The target was a bacterial CT398-like coiled coil hairpin domain-containing protein.

Target sequence: MSVTKQLLAVFRVDKEIRGLSSRLNAAERFLGEQTRQLADISTQVSSLQAQLRQLQASANNAEGESKRIEAHINELREKMNNAQTNKEYKALLSEVNNLKEQRSSFDDEALGHMEKIEQIKAKLSTLEESRVEREKLRKVAEAERQERADEIAAKLAELRARREELAAGVPKDAMAIYEELLAQRGEDAMAPLEIVDRKRHEFVCGSSMMSVPVEVAAQLMQGRLTLSPNDGCILYLTEQTEEILMATFKK

Starting minibinder sequence: MTREERKRRLSELIKQLARQFSRLFDELEAARARNGGGPLTPEEEAILEAMQQVNNLAAKYAIEMSQ

Structure prediction before any mutation:
Amino acid sequence: MSVTKQLLAVFRVDKEIRGLSSRLNAAERFLGEQTRQLADISTQVSSLQAQLRQLQASANNAEGESKRIEAHINELREKMNNAQTNKEYKALLSEVNNLKEQRSSFDDEALGHMEKIEQIKAKLSTLEESRVEREKLRKVAEAERQERADEIAAKLAELRARREELAAGVPKDAMAIYEELLAQRGEDAMAPLEIVDRKRHEFVCGSSMMSVPVEVAAQLMQGRLTLSPNDGCILYLTEQTEEILMATFKK
Amino acid sequence: MTREERKRRLSELIKQLARQFSRLFDELEAARARNGGGPLTPEEEAILEAMQQVNNLAAKYAIEMSQ
């Protein structure tokens, strides 16, 4: 049995699994959306919590500098109380006034950080409300998905067991190519070669309806794993088409 | 209306919204195919907005079910 015929057997089982799973697919799609939105909320929360920690550290630092300046001002005021000359007093007063401006700058910085902290806390509160709502919906969506899965479980198990049996006989290289195509193209992972005009050797890919060169069709007849040059899917021959082409290419 | 009856009706509404979401998803996939993978068009953005509205309404009904 050619590798293409082995893959076709797997593809036909995968097609049955897909058809049987259509109701389950809708429930899984909806559940997946809720899971995705919860992951997005979690990412936003983590980012905001990191920003919050940085702003709290910055506010604490600014407050610390303000307190150090305040202590220094108080030391200078004690020296002013003991000043013996007007010149000494005025020098100390000038230094105190300069320090007051520096302190005010740090106090303003701390206030600005605290305002941003409150904005982030409000955003976090809104995100928590959204998370609770979404989690309740996720639980309902999971219950629906489970109910659909239970309805069809026995037949799906039978089909998956048969798929595993058939896939075990396929060369690993070929199976890897098929699995990638299945993930990317689904029902279009494999397609039949269609005859448009036998006399002119005109063929198309049954998926894309794009022309397939006669050399590619001949390669497929030889039993080689053959990809459509235009869309990349795996080409195969239906039993009917194979009989027609056998009469043409072999005597 | 009993609590069980209200819960059943809300569950049915959520099931209807999930089907609506799936139909909108199919519509978006068709629009994406016509667009050939380019930037989102206003049509595609409108479909995404409708999907979000469906999700948000379903979430409200799920909260109501728990009450």

All structures and binding outcomes here were predicted by computation, not measured.

## Round 1: N55->R

N55->R yielded a binder predicted to grip the target far less firmly than the starting design. On the binder's second helix, N55 had hydrogen bonded to the target's Q34 and made a backbone hydrogen bond with its R134. The variant could not be placed reliably on the target. Arginine was probably too long for this spot, and would bring a positive charge near R134.

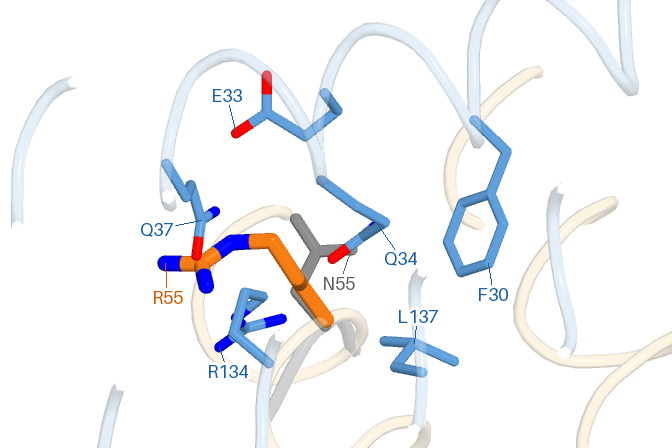
N55->R laid onto the earlier pose, with the old side chain gray, the new one orange, and target residues, including Q34 and R134, blue. Throughout, dashed lines are the polar contacts of just the one model drawn; the discussion ignores those that don't recur across predictions.

## Round 2: N55->T

N55->T was expected to lower affinity sharply. No dependable pose emerged to show whether the bonds to target Q34 and R134 survived. Threonine is small and polar, but it branches next to the backbone, which may have crowded the site or destabilized the helix.

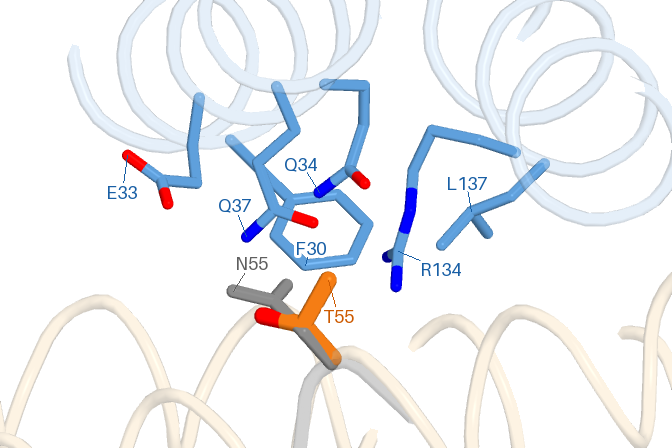
N55->T laid onto the earlier pose, near target Q34, R134 and L137.

## Round 3: F21->M

F21->M rendered the binder far less potent in predicted binding. F21, on the binder's first helix, had rested against target F30 and E33, whereas methionine left the binding mode uncertain. A flexible chain was probably a poor substitute for a flat, rigid ring beside the aromatic F30.

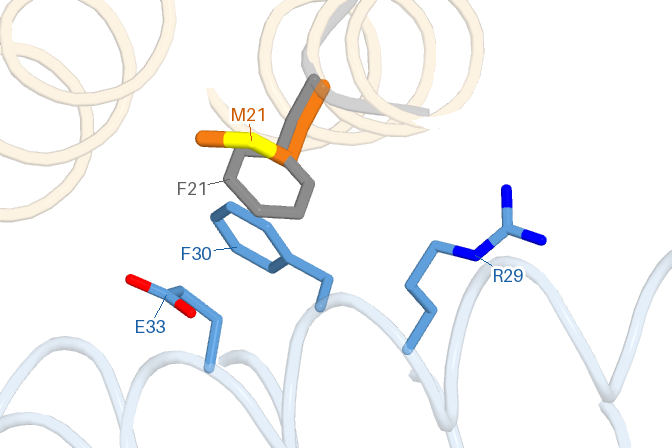
F21->M overlaid on the earlier pose, with target R29, F30 and E33.

## Round 4: A58->F

The change A58->F fell far short of the current lead, still the starting design, in modelled binding. Alanine's methyl group on the second helix had nestled against target L137, and the variant found no convincing fit. Although leucine is a natural hydrophobic partner, there was probably no room for a ring.

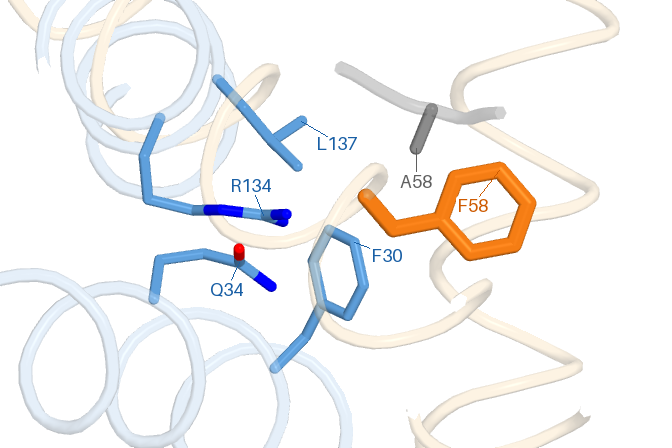
A58->F overlaid on the earlier pose, with target F30, Q34, R134 and L137.

## Round 5: F25->P

The F25->P variant's predicted affinity sank far below that of the current lead. F25, on the first helix, had lain against target R29; with proline, no reliable complex was obtained. Proline lacks the backbone hydrogen needed for helical hydrogen bonding, so it likely distorted the helix besides removing the aromatic surface.

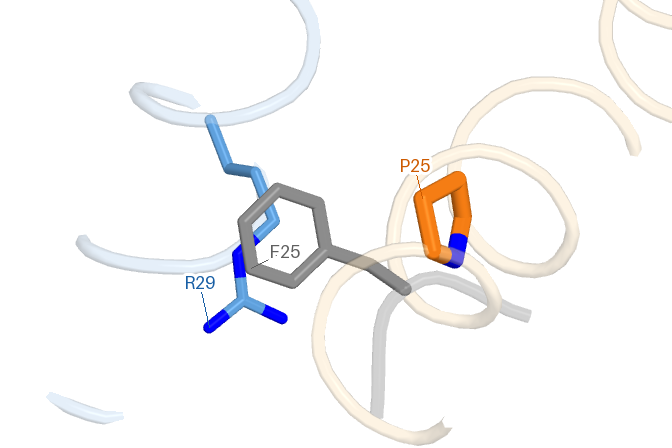
F25->P laid onto the earlier pose, beside target R29.

## Round 6: F25->L

By the model's reckoning, the F25->L variant was about as good a binder as the current lead. Leucine leaned on target R29 as phenylalanine had, suggesting that a sizeable nonpolar group could cover arginine's long side chain without being aromatic. The change was not kept.

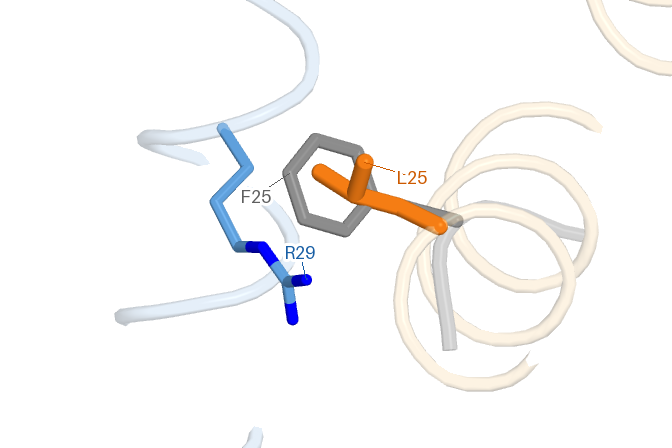
F25->L beside target R29.

## Round 7: F25->E

F25->E gave a binder predicted to hold the target less firmly than the current lead. Glutamate only grazed target R29, where the ring had made solid contact, and formed no salt bridge despite its opposite charge. The binder's D26 already paired with R29 in the lead, so position 25 probably served better as a packing surface than as another acid.

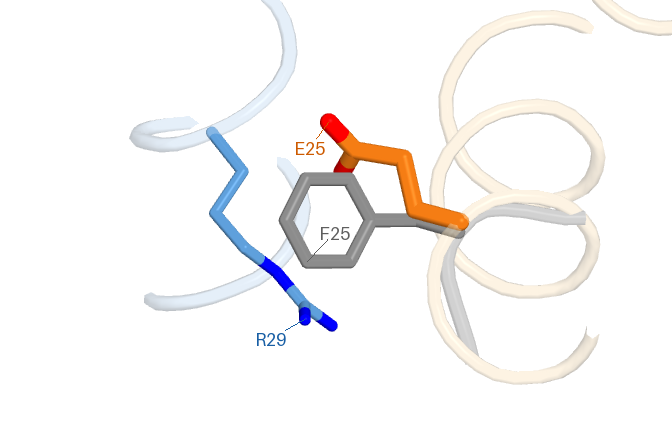
F25->E beside target R29.

## Round 8: F25->W

F25->W was expected to raise affinity for the target. Tryptophan lay against target R29, the same partner as before. Its broader, electron-rich ring may have covered more of the arginine or offered a better cation–π interaction. This variant became the current lead.

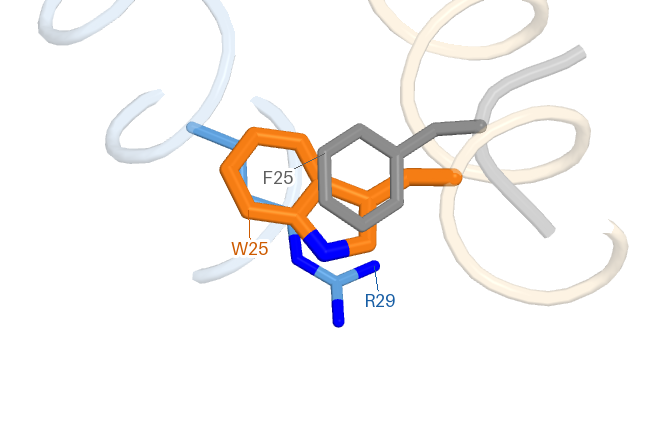
F25->W beside target R29.

## Round 9: A59->V

A59->V made the binder more potent than the current lead in predicted binding. In that design, A59 on the second helix only brushed target R134 and L137. Valine packed against both and reached target E133 too. Its two extra methyl groups probably filled a gap bounded by leucine and the hydrocarbon stems of the charged residues. V59 was carried forward with W25.

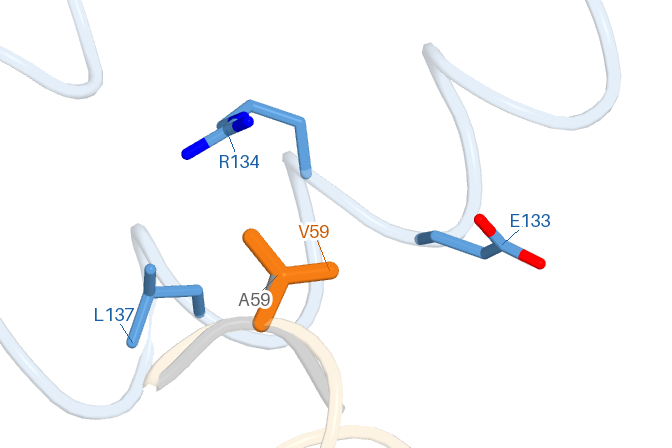
A59->V with target E133, R134 and L137.

## Round 10: N55->S

The change N55->S outperformed the current lead in modelled binding. Serine preserved asparagine's hydrogen bonds to target Q34 and R134. Nearby, binder Q52 gained a hydrogen bond to target Q37, and binder N56 recovered one to R134 that had been present at the start. A small, unbranched side chain may have let these neighbors settle closer, as long arginine and branched threonine apparently could not. S55 joined W25 and V59 in the lead.

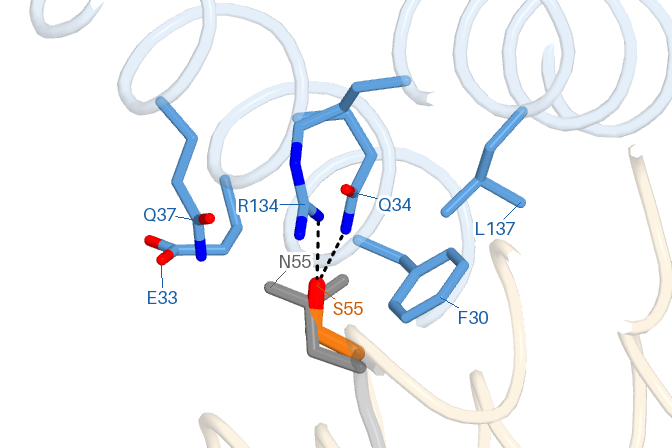
N55->S among target residues including Q34, Q37 and R134.

## Round 11: L17->I

The L17->I variant's computed affinity dropped far below that of the current lead. L17, on the first helix, had only skimmed target F30, yet its isomer left no trustworthy pose. So slight a contact did not explain the loss. Branching nearer the backbone may have disturbed the binder's own helix packing.

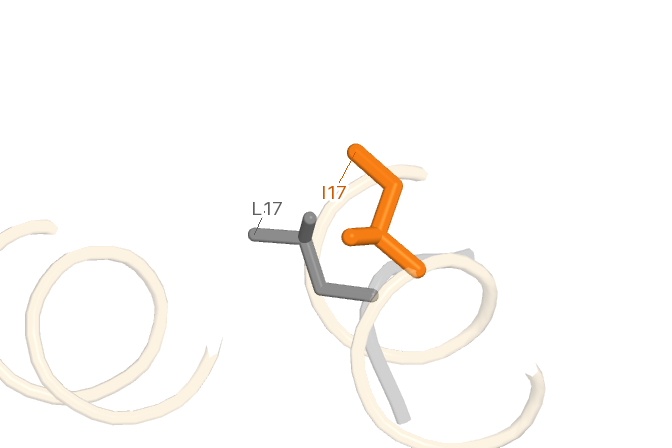
L17->I laid onto the earlier pose, with no target residue near enough to draw.

## Round 12: A58->G

As the model judged it, the A58->G variant bound about as well as the current lead. A58 by now sat against both target F30 and L137, while glycine kept only a glancing contact with L137. Binder F21 gained packing against target R29, perhaps offsetting the loss. The position thus tolerated shrinking, unlike the earlier enlargement to phenylalanine. Alanine stayed.

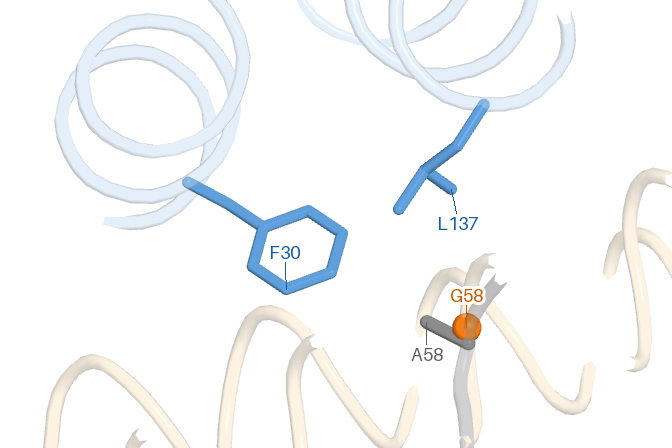
A58->G with target F30 and L137.

## Round 13: I63->V

I63->V yielded a binder predicted to grip about as firmly as the current lead. Both side chains, near the end of the second helix, rested on target E133, so isoleucine's extra carbon apparently added little. I63 was retained.

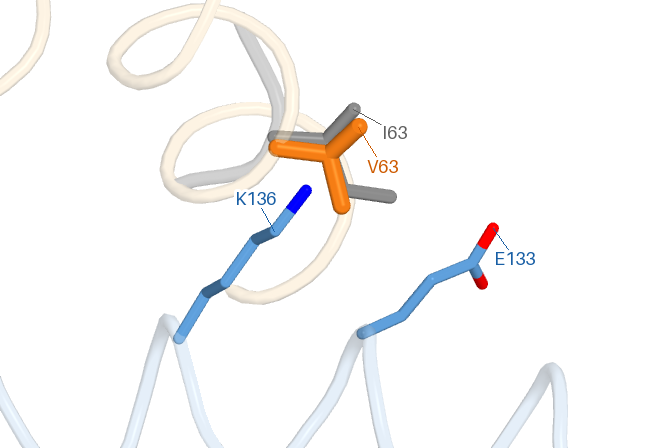
I63->V with target E133 and K136.

## Round 14: K15->A

K15->A was expected to leave affinity essentially intact. On the first helix, K15 had packed against target E144 and formed a salt bridge with it, but also sat near the target's positive R148. Alanine kept the packing while losing both attraction and repulsion, which may have roughly cancelled. The lead kept K15.

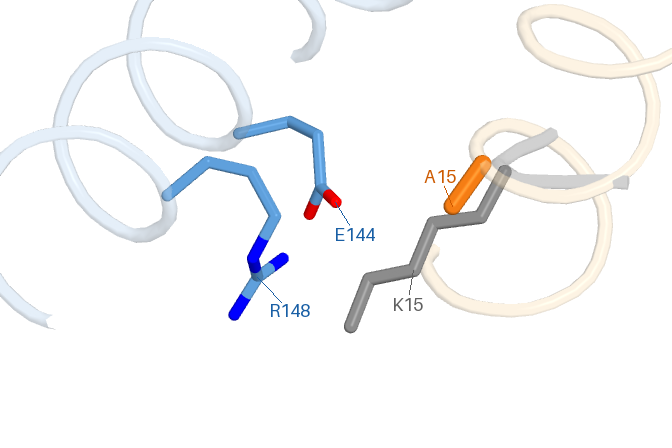
K15->A with target E144 and R148.

## Round 15: R8->A

R8->A left the binder neither clearly more nor less potent in predicted binding. Neither residue, early in the first helix, made lasting contact with the target, which probably explained the indifference. The change was not adopted.

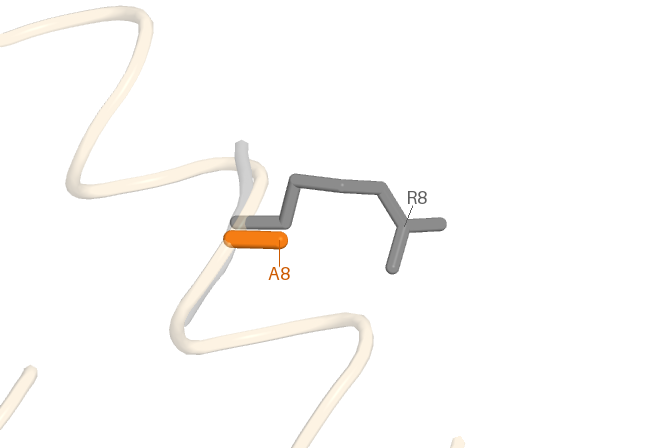
R8->A, with no target residue near enough to draw.

## What the target wanted

The best design carried F25->W/N55->S/A59->V. It was predicted to bind far better than the starting design, and its interface was modelled with confidence.

Final sequence: MTREERKRRLSELIKQLARQFSRLWDELEAARARNGGGPLTPEEEAILEAMQQVSNLAVKYAIEMSQ

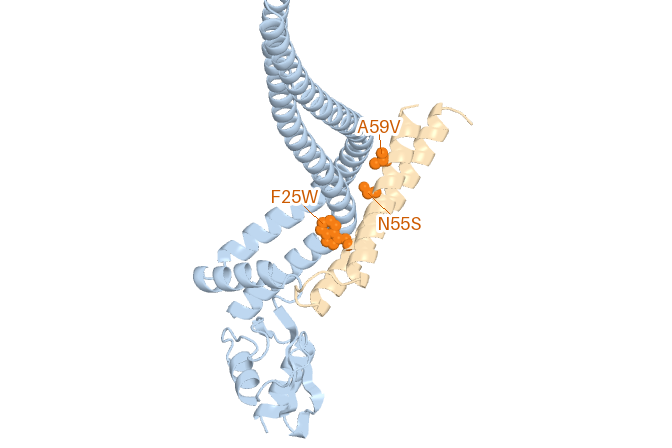
The final complex, with the target pale blue, the binder pale orange, and the side chains from F25->W/N55->S/A59->V as orange spheres.

On the binder's first helix, the predictions favored aromatic rings: F21 against target F30 and E33, and W25 against target R29. That arginine also drew a hydrogen bond from binder S22 and salt bridges from binder D26 and E29, although those positions were never varied.

On the second helix, they favored closely matched sizes: a very small residue at 58 beside target F30 and L137, and a compact hydrophobic valine at 59 against target E133, R134 and L137. Position 55 did best with small, polar, unbranched serine, bonding to target Q34 and R134 alongside the hydrogen bonds of binder Q52 and N56. Binder I14, A62, M65 and S66, all untested, extended the interface over target K136, L137 and V140, while positions 8, 15 and 63 tolerated the smaller side chains tried.

The predictions argued against arginine or threonine at 55, a bulky ring at 58, proline or glutamate at 25, and even the seemingly mild swaps to methionine at 21 and isoleucine at 17.